# Side-chain variants of a minibinder against NrdH-redoxin

A redox-active cysteine, the first of a Cys-x-x-Cys motif, marks the binding site on the target, NrdH-redoxin from Actinomycetota. It lies in a loop leading into a helix, and a 90-residue helical minibinder is modelled against both.

Target sequence: MTTGNDDGVVVYWRPGCVFCAALLTRLRFTKLRYTKVNIWKDPEAAAYVRSVADGNETVPTVTVAGEAMVNPSRKRVLEAVATRAPHLLPE

Starting binder sequence: SKLELLRRAFDAAEELAGDRASPEFRRFHREFFSAVAREMEEEGFSEEEILGHAAFLYAFAVLGGDRYYEALDNPELFEAYFDLIRRRIQ

The two are predicted to dock like this:
Amino acid sequence: MTTGNDDGVVVYWRPGCVFCAALLTRLRFTKLRYTKVNIWKDPEAAAYVRSVADGNETVPTVTVAGEAMVNPSRKRVLEAVATRAPHLLPE
Amino acid sequence: SKLELLRRAFDAAEELAGDRASPEFRRFHREFFSAVAREMEEEGFSEEEILGHAAFLYAFAVLGGDRYYEALDNPELFEAYFDLIRRRIQ
Repeated sequence: MTTGNDDGVVVYWRPGCVFCAALLTRLRFTKLRYTKVNIWKDPEAAAYVRSVADGNETVPTVTVAGEAMVNPSRKRVLEAVATRAPHLLPE
Repeated sequence: SKLELLRRAFDAAEELAGDRASPEFRRFHREFFSAVAREMEEEGFSEEEILGHAAFLYAFAVLGGDRYYEALDNPELFEAYFDLIRRRIQ
């Protein structure tokens, strides 16, 4: 039902979020494959974020193979991918 | 220094934006610079990554609204903005 359980990387974001902008820009240079979900346009995604961020719509929130991380660094995202979904890394 | 490069690159993005540097852009510019500079101090960035953040800032001015994130999904567009920044600060 929620988007947090697939094998991929999902980045939950909203317009105007500078931390979202910084993370997504940095991920651009890793060539990691991921999906972006604008929580302001997806009420179910917003509800999911609240469920993993202690009731808050805290973004960026990233899931890797269903594991949620609230406001992670690029390094933390890549470490999670290497462990849980390595097929998404380039080469 | 890489902080000086970040400042030059962000200034170049605003210069290129010209009349499109709206109050909303200027607020985003300041807040985005602060967030990126802090993370750069903690994790280190390549010069290419620094210029990439400035390219994204420029996309905010040019594409406006919610569309500026489209630059991240369009390699040709992102590279075009990246090259404008690079040429400006050479």

All structures and mutational effects described here come from computation, and none is measured by experiment. Every mutation is in the binder. Each mutant is built on and compared with the reference, meaning the best design so far, which is initially the starting binder.

Mutant 1. Annotation for Tyr69 to Ser: predicted to be affinity-neutral. In helix 4, the tyrosine lies against target Trp13, Ala21 and Leu24 and hydrogen-bonds to the backbone of target Cys17 and Ala21. Serine keeps only the Trp13 contact and adds one with target Lys36. The contacts do not explain why losing the ring costs so little. The reference is unchanged.

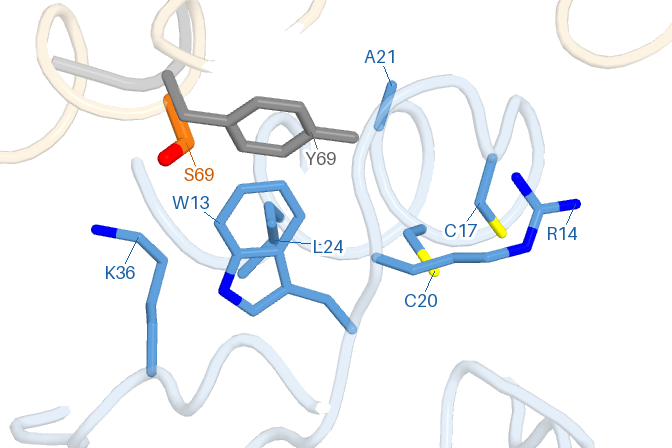
Tyr69 to Ser, with the old side chain in gray, the new one in orange and target residues, including Trp13, Ala21, Leu24 and Lys36, in blue. Throughout, dashed lines are the polar contacts of just the one model drawn; the text follows the consensus of the predictions, so the two can differ.

Mutant 2. The binder is modified through Tyr69 to Phe, and its computed affinity holds steady. Phenylalanine preserves the ring contacts with target Trp13, Ala21 and Leu24 and also reaches target Cys20, but it has no hydroxyl to bond to the backbone. Those hydrogen bonds therefore seem to bring little net benefit. Tyr69 stays.

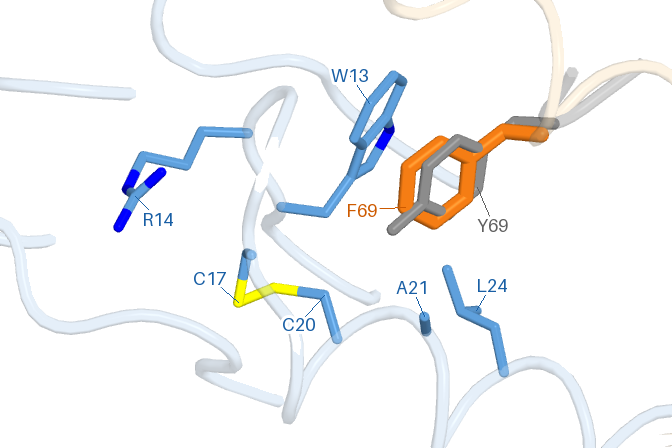
Tyr69 to Phe beside target Trp13, Cys17, Cys20, Ala21 and Leu24.

Mutant 3. In the presence of Leu72 to Glu, modelled binding appears unaffected. This helix 4 leucine rests against target Leu24 and Arg28. Glutamate instead makes a backbone hydrogen bond with target Arg28, a hydrogen bond with Tyr34 and a salt bridge with Lys36, while binder Glu43 gains a bond to target Ser73. The polar gains may simply offset the lost nonpolar packing, and the mutation is not kept.

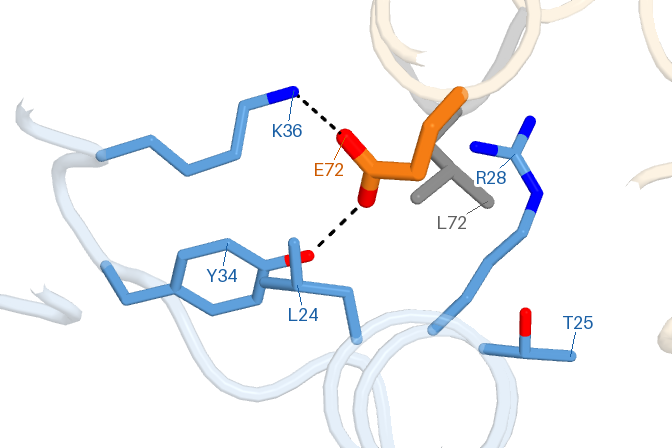
Leu72 to Glu with target Leu24, Arg28, Tyr34 and Lys36.

Mutant 4. In the Arg38 to Lys variant, the binder's predicted hold on the target is unchanged. The arginine, in helix 2, only grazes target Phe19, and lysine makes no lasting contact. An exchange that conserves charge at the rim of the interface probably has little to disturb. The reference stands.

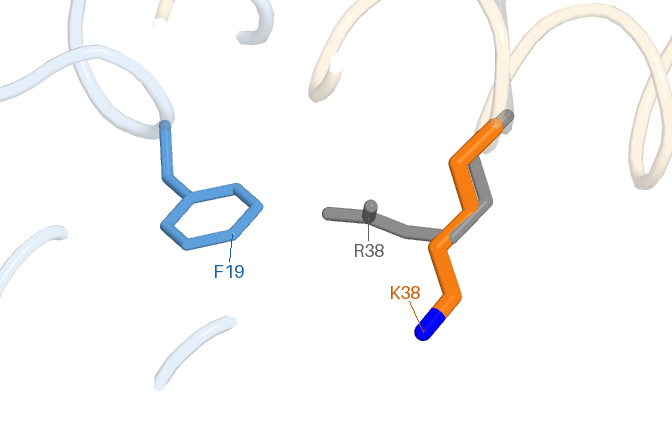
Arg38 to Lys near target Phe19.

Mutant 5. Once Tyr68 to Glu is introduced, the binder is predicted to bind more tightly. Either residue at this helix 4 position hydrogen-bonds to the backbone of target Gly16, so the contact changes lie elsewhere. Binder Gly44 gains a backbone hydrogen bond with target Arg26, binder His53 bonds to the backbone of target Ala22, and binder Tyr69 meets target Cys20. Binder Asp66, however, lets go of target Pro15 and Lys41. Replacing the ring may allow the binder to settle better along the target helix. This mutant becomes the reference.

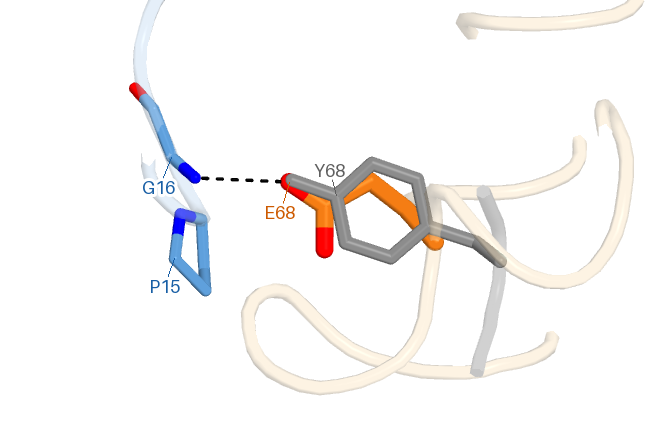
Tyr68 to Glu beside target Pro15 and Gly16.

Mutant 6. Note that Phe82 to Met is expected to strengthen the complex. The phenylalanine in helix 5 has no persistent target contact, whereas methionine reaches target Phe29, plausibly because its flexible chain fits where a rigid ring cannot. Binder Asp66 and Leu72 regain contact with target Pro15 and Arg28, respectively. Binder Glu68 loses its bond to target Gly16, and binder Tyr69 parts from target Cys17 and Cys20. Met82 is carried forward with Glu68.

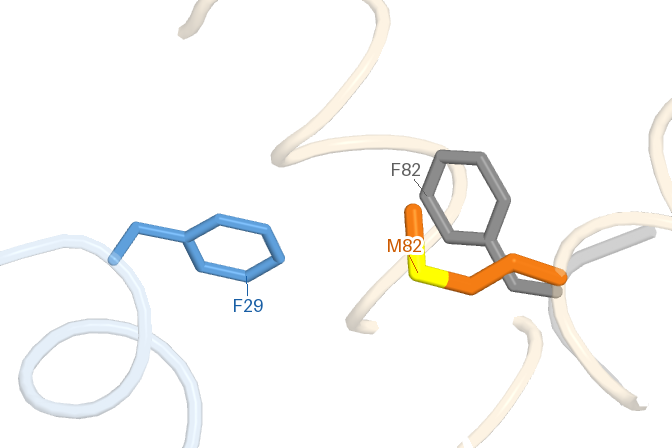
Phe82 to Met with target Phe29.

Mutant 7. Annotation for Phe32 to Leu with Ala35 to Gln: affinity-neutral by prediction. Both positions are in helix 2. Leucine retains contact with target Val18 and Ala22 but not Ala21, and glutamine lies against target Phe19 as alanine does. Binder Tyr69 recovers its bond to the backbone of target Cys17. The nonpolar patch remains largely covered, which may account for the tolerance. Neither mutation is kept.

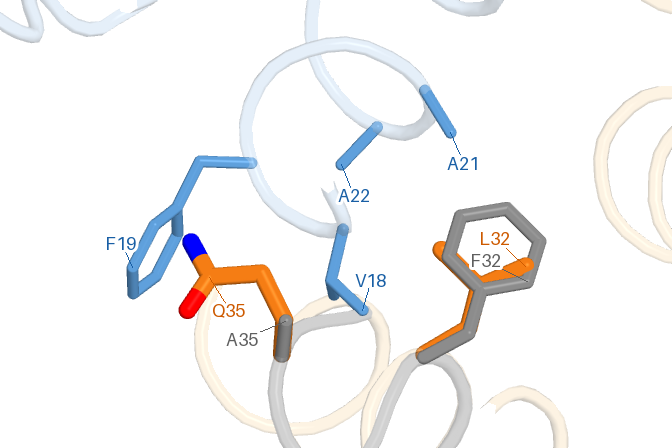
Phe32 to Leu and Ala35 to Gln with target Val18, Phe19, Ala21 and Ala22.

Mutant 8. The binder is altered through His53 to Arg, and its predicted affinity falls. From helix 3, the histidine sits against target Thr25 and Arg26. Arginine keeps these contacts and even hydrogen-bonds to target Thr25 and the Ala22 backbone, but it brings a positive charge close to Arg26. Binder Glu39 also loses its salt bridge to that target arginine. Repulsion probably outweighs both the new bonds and added packing by binder Glu43 and Phe56. His53 stays.

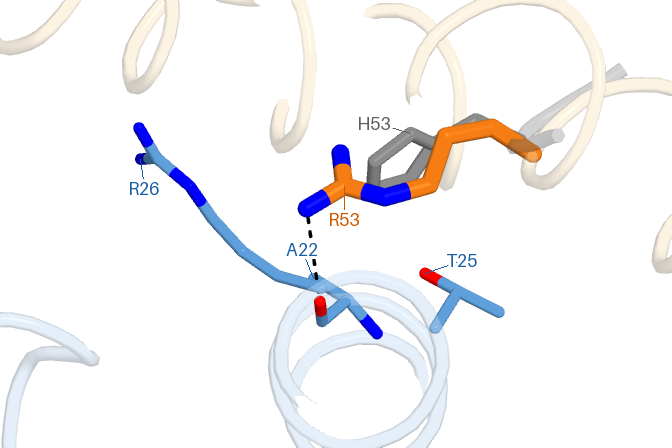
His53 to Arg beside target Ala22, Thr25 and Arg26.

Mutant 9. With Glu43 to Asp and Phe56 to Val present, computed binding appears unaffected. In helix 2, aspartate preserves the salt bridge to target Arg26 and adds one to target Arg74. In helix 3, valine touches target Thr25 in place of Ala21, while binder Tyr69 gains contacts with target Cys17, Cys20 and Ala21. The mutations may each be harmless, or their effects may cancel. The reference is retained.

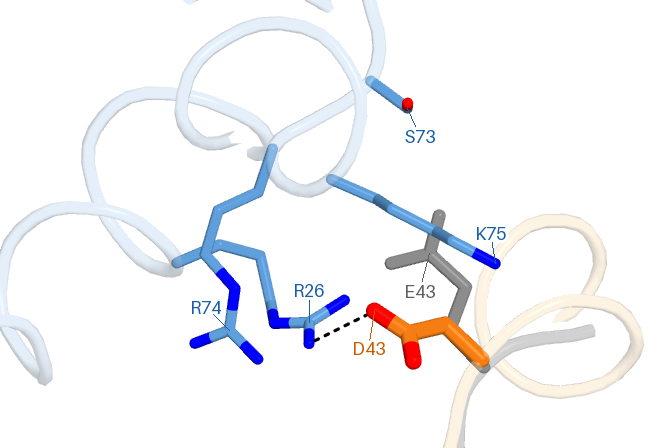
Glu43 to Asp with target Arg26, Ser73, Arg74 and Lys75.

Mutant 10. In the Tyr69 to Ile variant, the modelled hold on the target is about the same. Isoleucine maintains the tyrosine's contacts with target Trp13 and Leu24 and adds target Lys36, and binder Glu68 again bonds to the backbone of target Gly16. A branched aliphatic chain seems to serve this surface as well as a ring does. The reference keeps tyrosine.

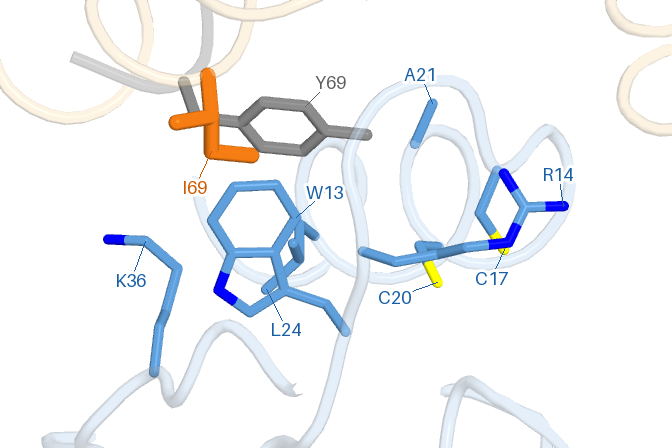
Tyr69 to Ile near target Trp13, Leu24 and Lys36.

Mutant 11. Once Phe45 to Met and Phe78 to Leu are introduced, the binder is expected to bind more tightly. Position 45, in the loop between helices 2 and 3, still lies against target Arg26, and position 78, in helix 5, still meets target Arg28. The only new contact is between binder Glu43 and target Lys75. Slimmer nonpolar chains may fit better along the arginines, although neither mutation can be credited separately. Both enter the reference.

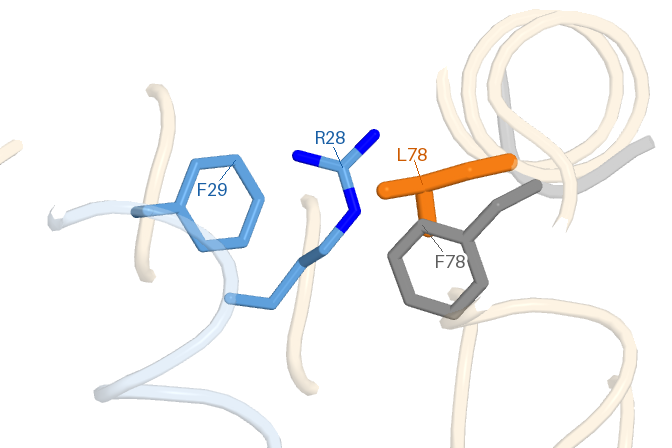
Phe78 to Leu with target Arg28 and Phe29.

Mutant 12. Glu43 to Trp is expected to weaken the complex. The glutamate now forms a salt bridge with target Arg26, hydrogen-bonds to Ser73 and touches Lys75. Tryptophan retains only the Lys75 contact, and binder His53 loses its bond to the backbone of target Ala22. Together with the tolerance of aspartate in mutant 9, this suggests that the basic patch calls for a carboxylate more than for bulk. Glu43 stays.

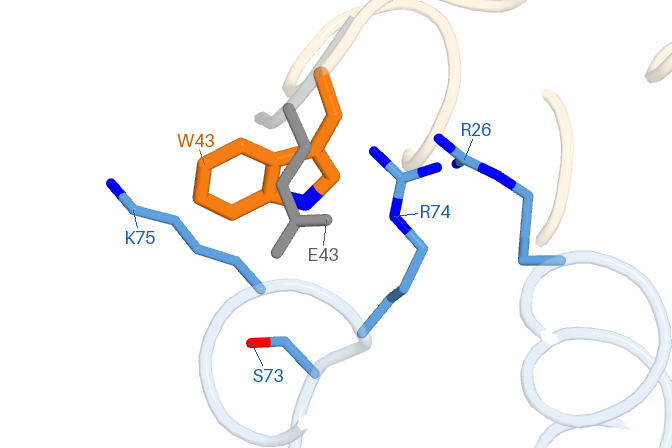
Glu43 to Trp among target Arg26, Ser73, Arg74 and Lys75.

Mutant 13. Annotation for Glu31 to Leu: computed as affinity-neutral. Both side chains reach from helix 2 to target Val18, so the methylene groups of glutamate may already supply the nonpolar contact that is useful here. Binder His53 loses its bond to the backbone of target Ala22 with no evident penalty, which suggests that this bond alone is not decisive. The mutation is not carried forward.

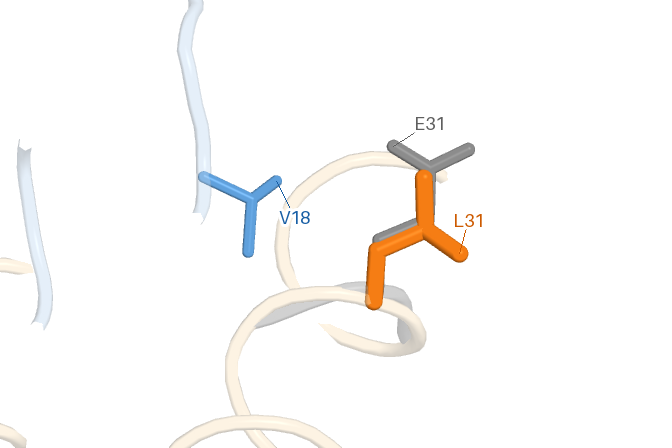
Glu31 to Leu beside target Val18.

Mutant 14. The binder is modified through His53 to Trp and Asp66 to Tyr, and its predicted affinity drops. Tryptophan keeps the histidine's interactions with target Ala22, Thr25 and Arg26 and adds packing against Ala22. Tyrosine, in the loop before helix 4, meets target Pro15 as aspartate does. Binder Val36 and Pro75 gain contact with target Ala22 and Arg28, respectively, while binder Glu31 leaves target Val18. The contacts give no clear cause, though added bulk may shift the fit. Neither mutation is kept.

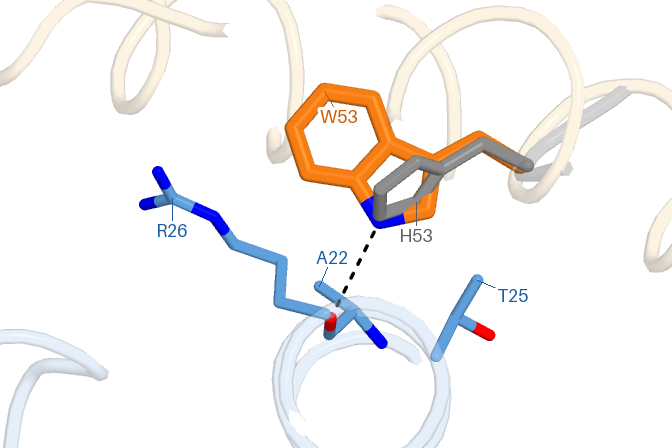
His53 to Trp with target Ala22, Thr25 and Arg26.

Mutant 15. In the presence of Phe56 to Glu and Asp73 to His, modelled binding appears diminished. Glutamate gives up the ring's contact with target Ala21 and only brushes Thr25. In helix 4, histidine touches target Tyr34 and Lys36, replacing the salt bridge to that lysine with a hydrogen bond. Binder Tyr69 gains contacts with target Cys17 and Cys20, and binder His53 loses its bond to target Ala22. The cost could come from a charge near nonpolar surface, from the lost ion pair, or from both. The reference stands.

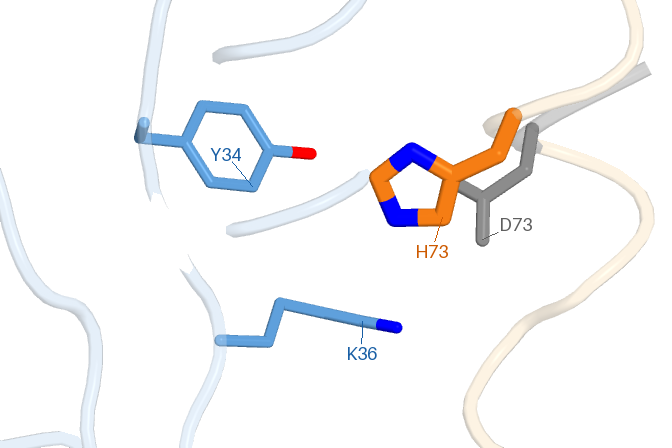
Asp73 to His beside target Tyr34 and Lys36.

Mutant 16. In the variant combining Phe56 to Val with Tyr69 to Gln, the predicted hold on the target is unchanged. Valine only skims target Ala21 and Thr25, and glutamine keeps target Trp13 while losing Ala21 and Leu24. Binder Asp66 also leaves target Pro15. New hydrogen bonds from binder Gly65 and Glu68 to the backbone of target Gly16 may compensate for the thinner packing. Neither mutation is retained.

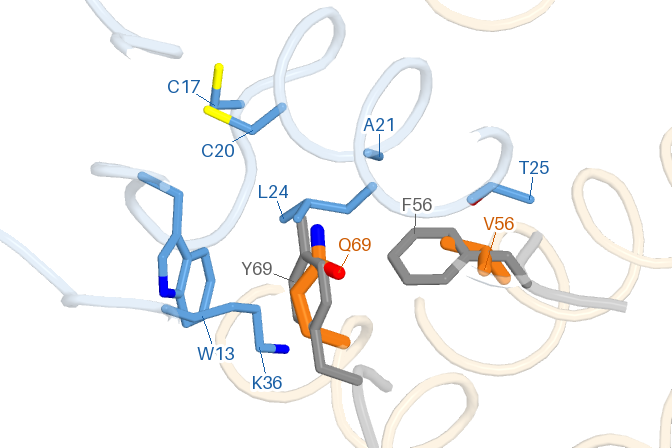
Tyr69 to Gln and Phe56 to Val with target Trp13, Ala21, Leu24 and Thr25.

Mutant 17. Once His53 to Gln and Pro75 to Phe are introduced, the binder is predicted to bind more loosely. Glutamine preserves the interactions with target Ala22 and Thr25 but not Arg26. In helix 5, phenylalanine settles against target Arg28, which proline scarcely reaches, and binder Leu72 and Leu78 lose their packing there. Binder Phe28 gains contact with target Gly16. The new ring may displace the leucines, but its effect cannot be separated from that of losing the histidine. The reference is unchanged.

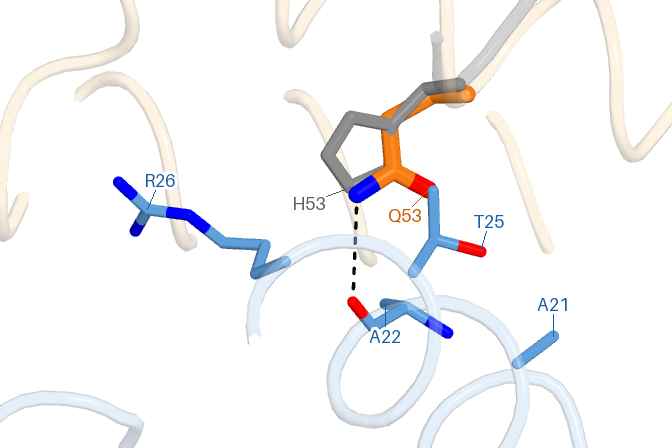
His53 to Gln near target Ala21, Ala22, Thr25 and Arg26.

Mutant 18. Note that Glu49 to Arg with Tyr69 to Phe is expected to weaken the complex. In helix 3, the glutamate forms salt bridges with target Arg26 and Arg74. Arginine keeps the contact with target Phe29 but turns those attractions into close approaches of like charge. Binder Glu43 loses target Ser73 and Lys75, and binder Gly44 loses its bond with target Arg26. Phenylalanine preserves the ring contacts at position 69 and is neutral alone in mutant 2, on an earlier reference, so the charge reversal is the likelier cause. Neither mutation is kept.

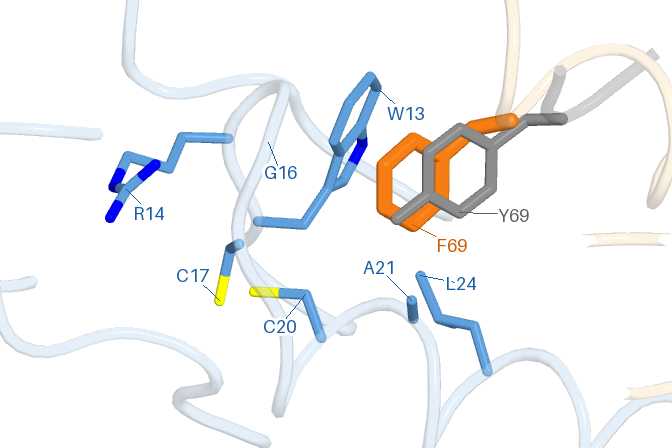
Tyr69 to Phe with target Trp13, Cys20, Ala21 and Leu24.

Mutant 19. Annotation for Glu68 to Phe: predicted to be affinity-reducing. The glutamate has no stable target contact in this reference, and phenylalanine makes only glancing contact with target Gly16. Binder Glu43 and His53 lose their hydrogen bonds to target Ser73 and Ala22, although binder Phe28 and Asp66 gain contacts with target Ala21 and Lys41. As in mutant 5, glutamate outranks an aromatic residue, perhaps through the binder's overall seating or longer-range attraction to a basic site. Glu68 stays.

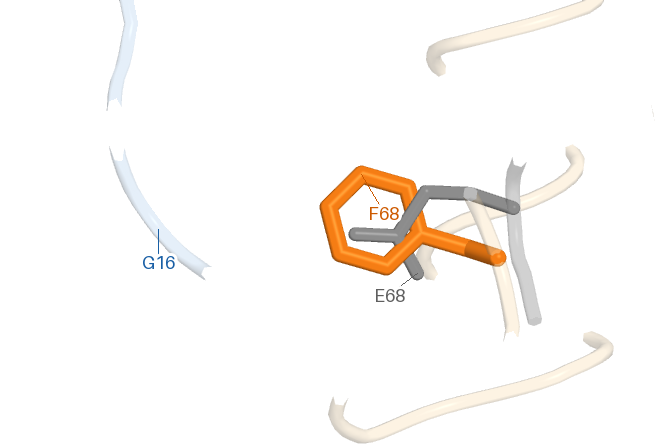
Glu68 to Phe beside target Gly16.

The best design overall is mutant 11, which carries Phe45 to Met, Tyr68 to Glu, Phe78 to Leu and Phe82 to Met. It ranks far above the starting binder in the predictions, and its interface is modelled with confidence.

Final binder sequence: SKLELLRRAFDAAEELAGDRASPEFRRFHREFFSAVAREMEEEGMSEEEILGHAAFLYAFAVLGGDREYEALDNPELLEAYMDLIRRRIQ

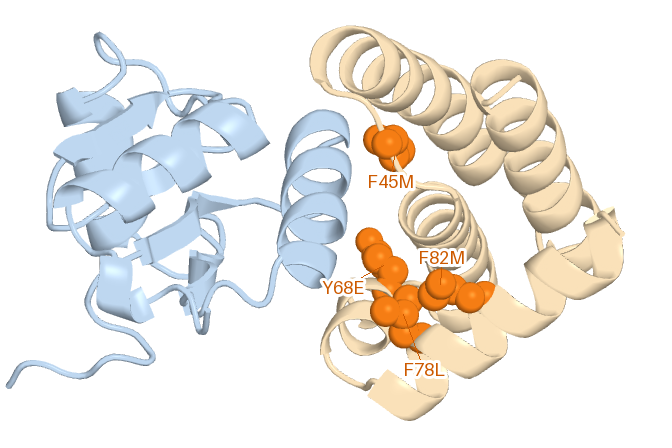
The whole final complex, with the target in pale blue, the binder in pale orange and the side chains that differ from the start as orange spheres.

The predictions favor a binder that meets this target's basic residues with acids. Binder Glu43 and Glu49 engage the patch around target Arg26 and Arg74, and binder Asp73 pairs with target Lys36. Histidine is preferred at binder position 53, against target Thr25 and Arg26. Every mutant replacing it ranks lower, although only arginine is tested alone.

The favored nonpolar side chains are methionine at binder position 82, against target Phe29, and methionine at 45 together with leucine at 78, along target Arg26 and Arg28. Binder positions 28, 31, 32 and 35 cover target Val18 and Phe19, with some latitude at the last three. Binder position 69 accepts small, polar, aliphatic and aromatic residues despite its extensive contacts, whereas position 68 prefers glutamate to a ring despite having no lasting contact in the final design.

The predictions argue against an aromatic residue at binder position 68, tryptophan in place of the acid at 43, and the combination of glutamate at 56 with histidine at 73. They also disfavor positive charge at binder positions 49 and 53, where it faces target Arg26.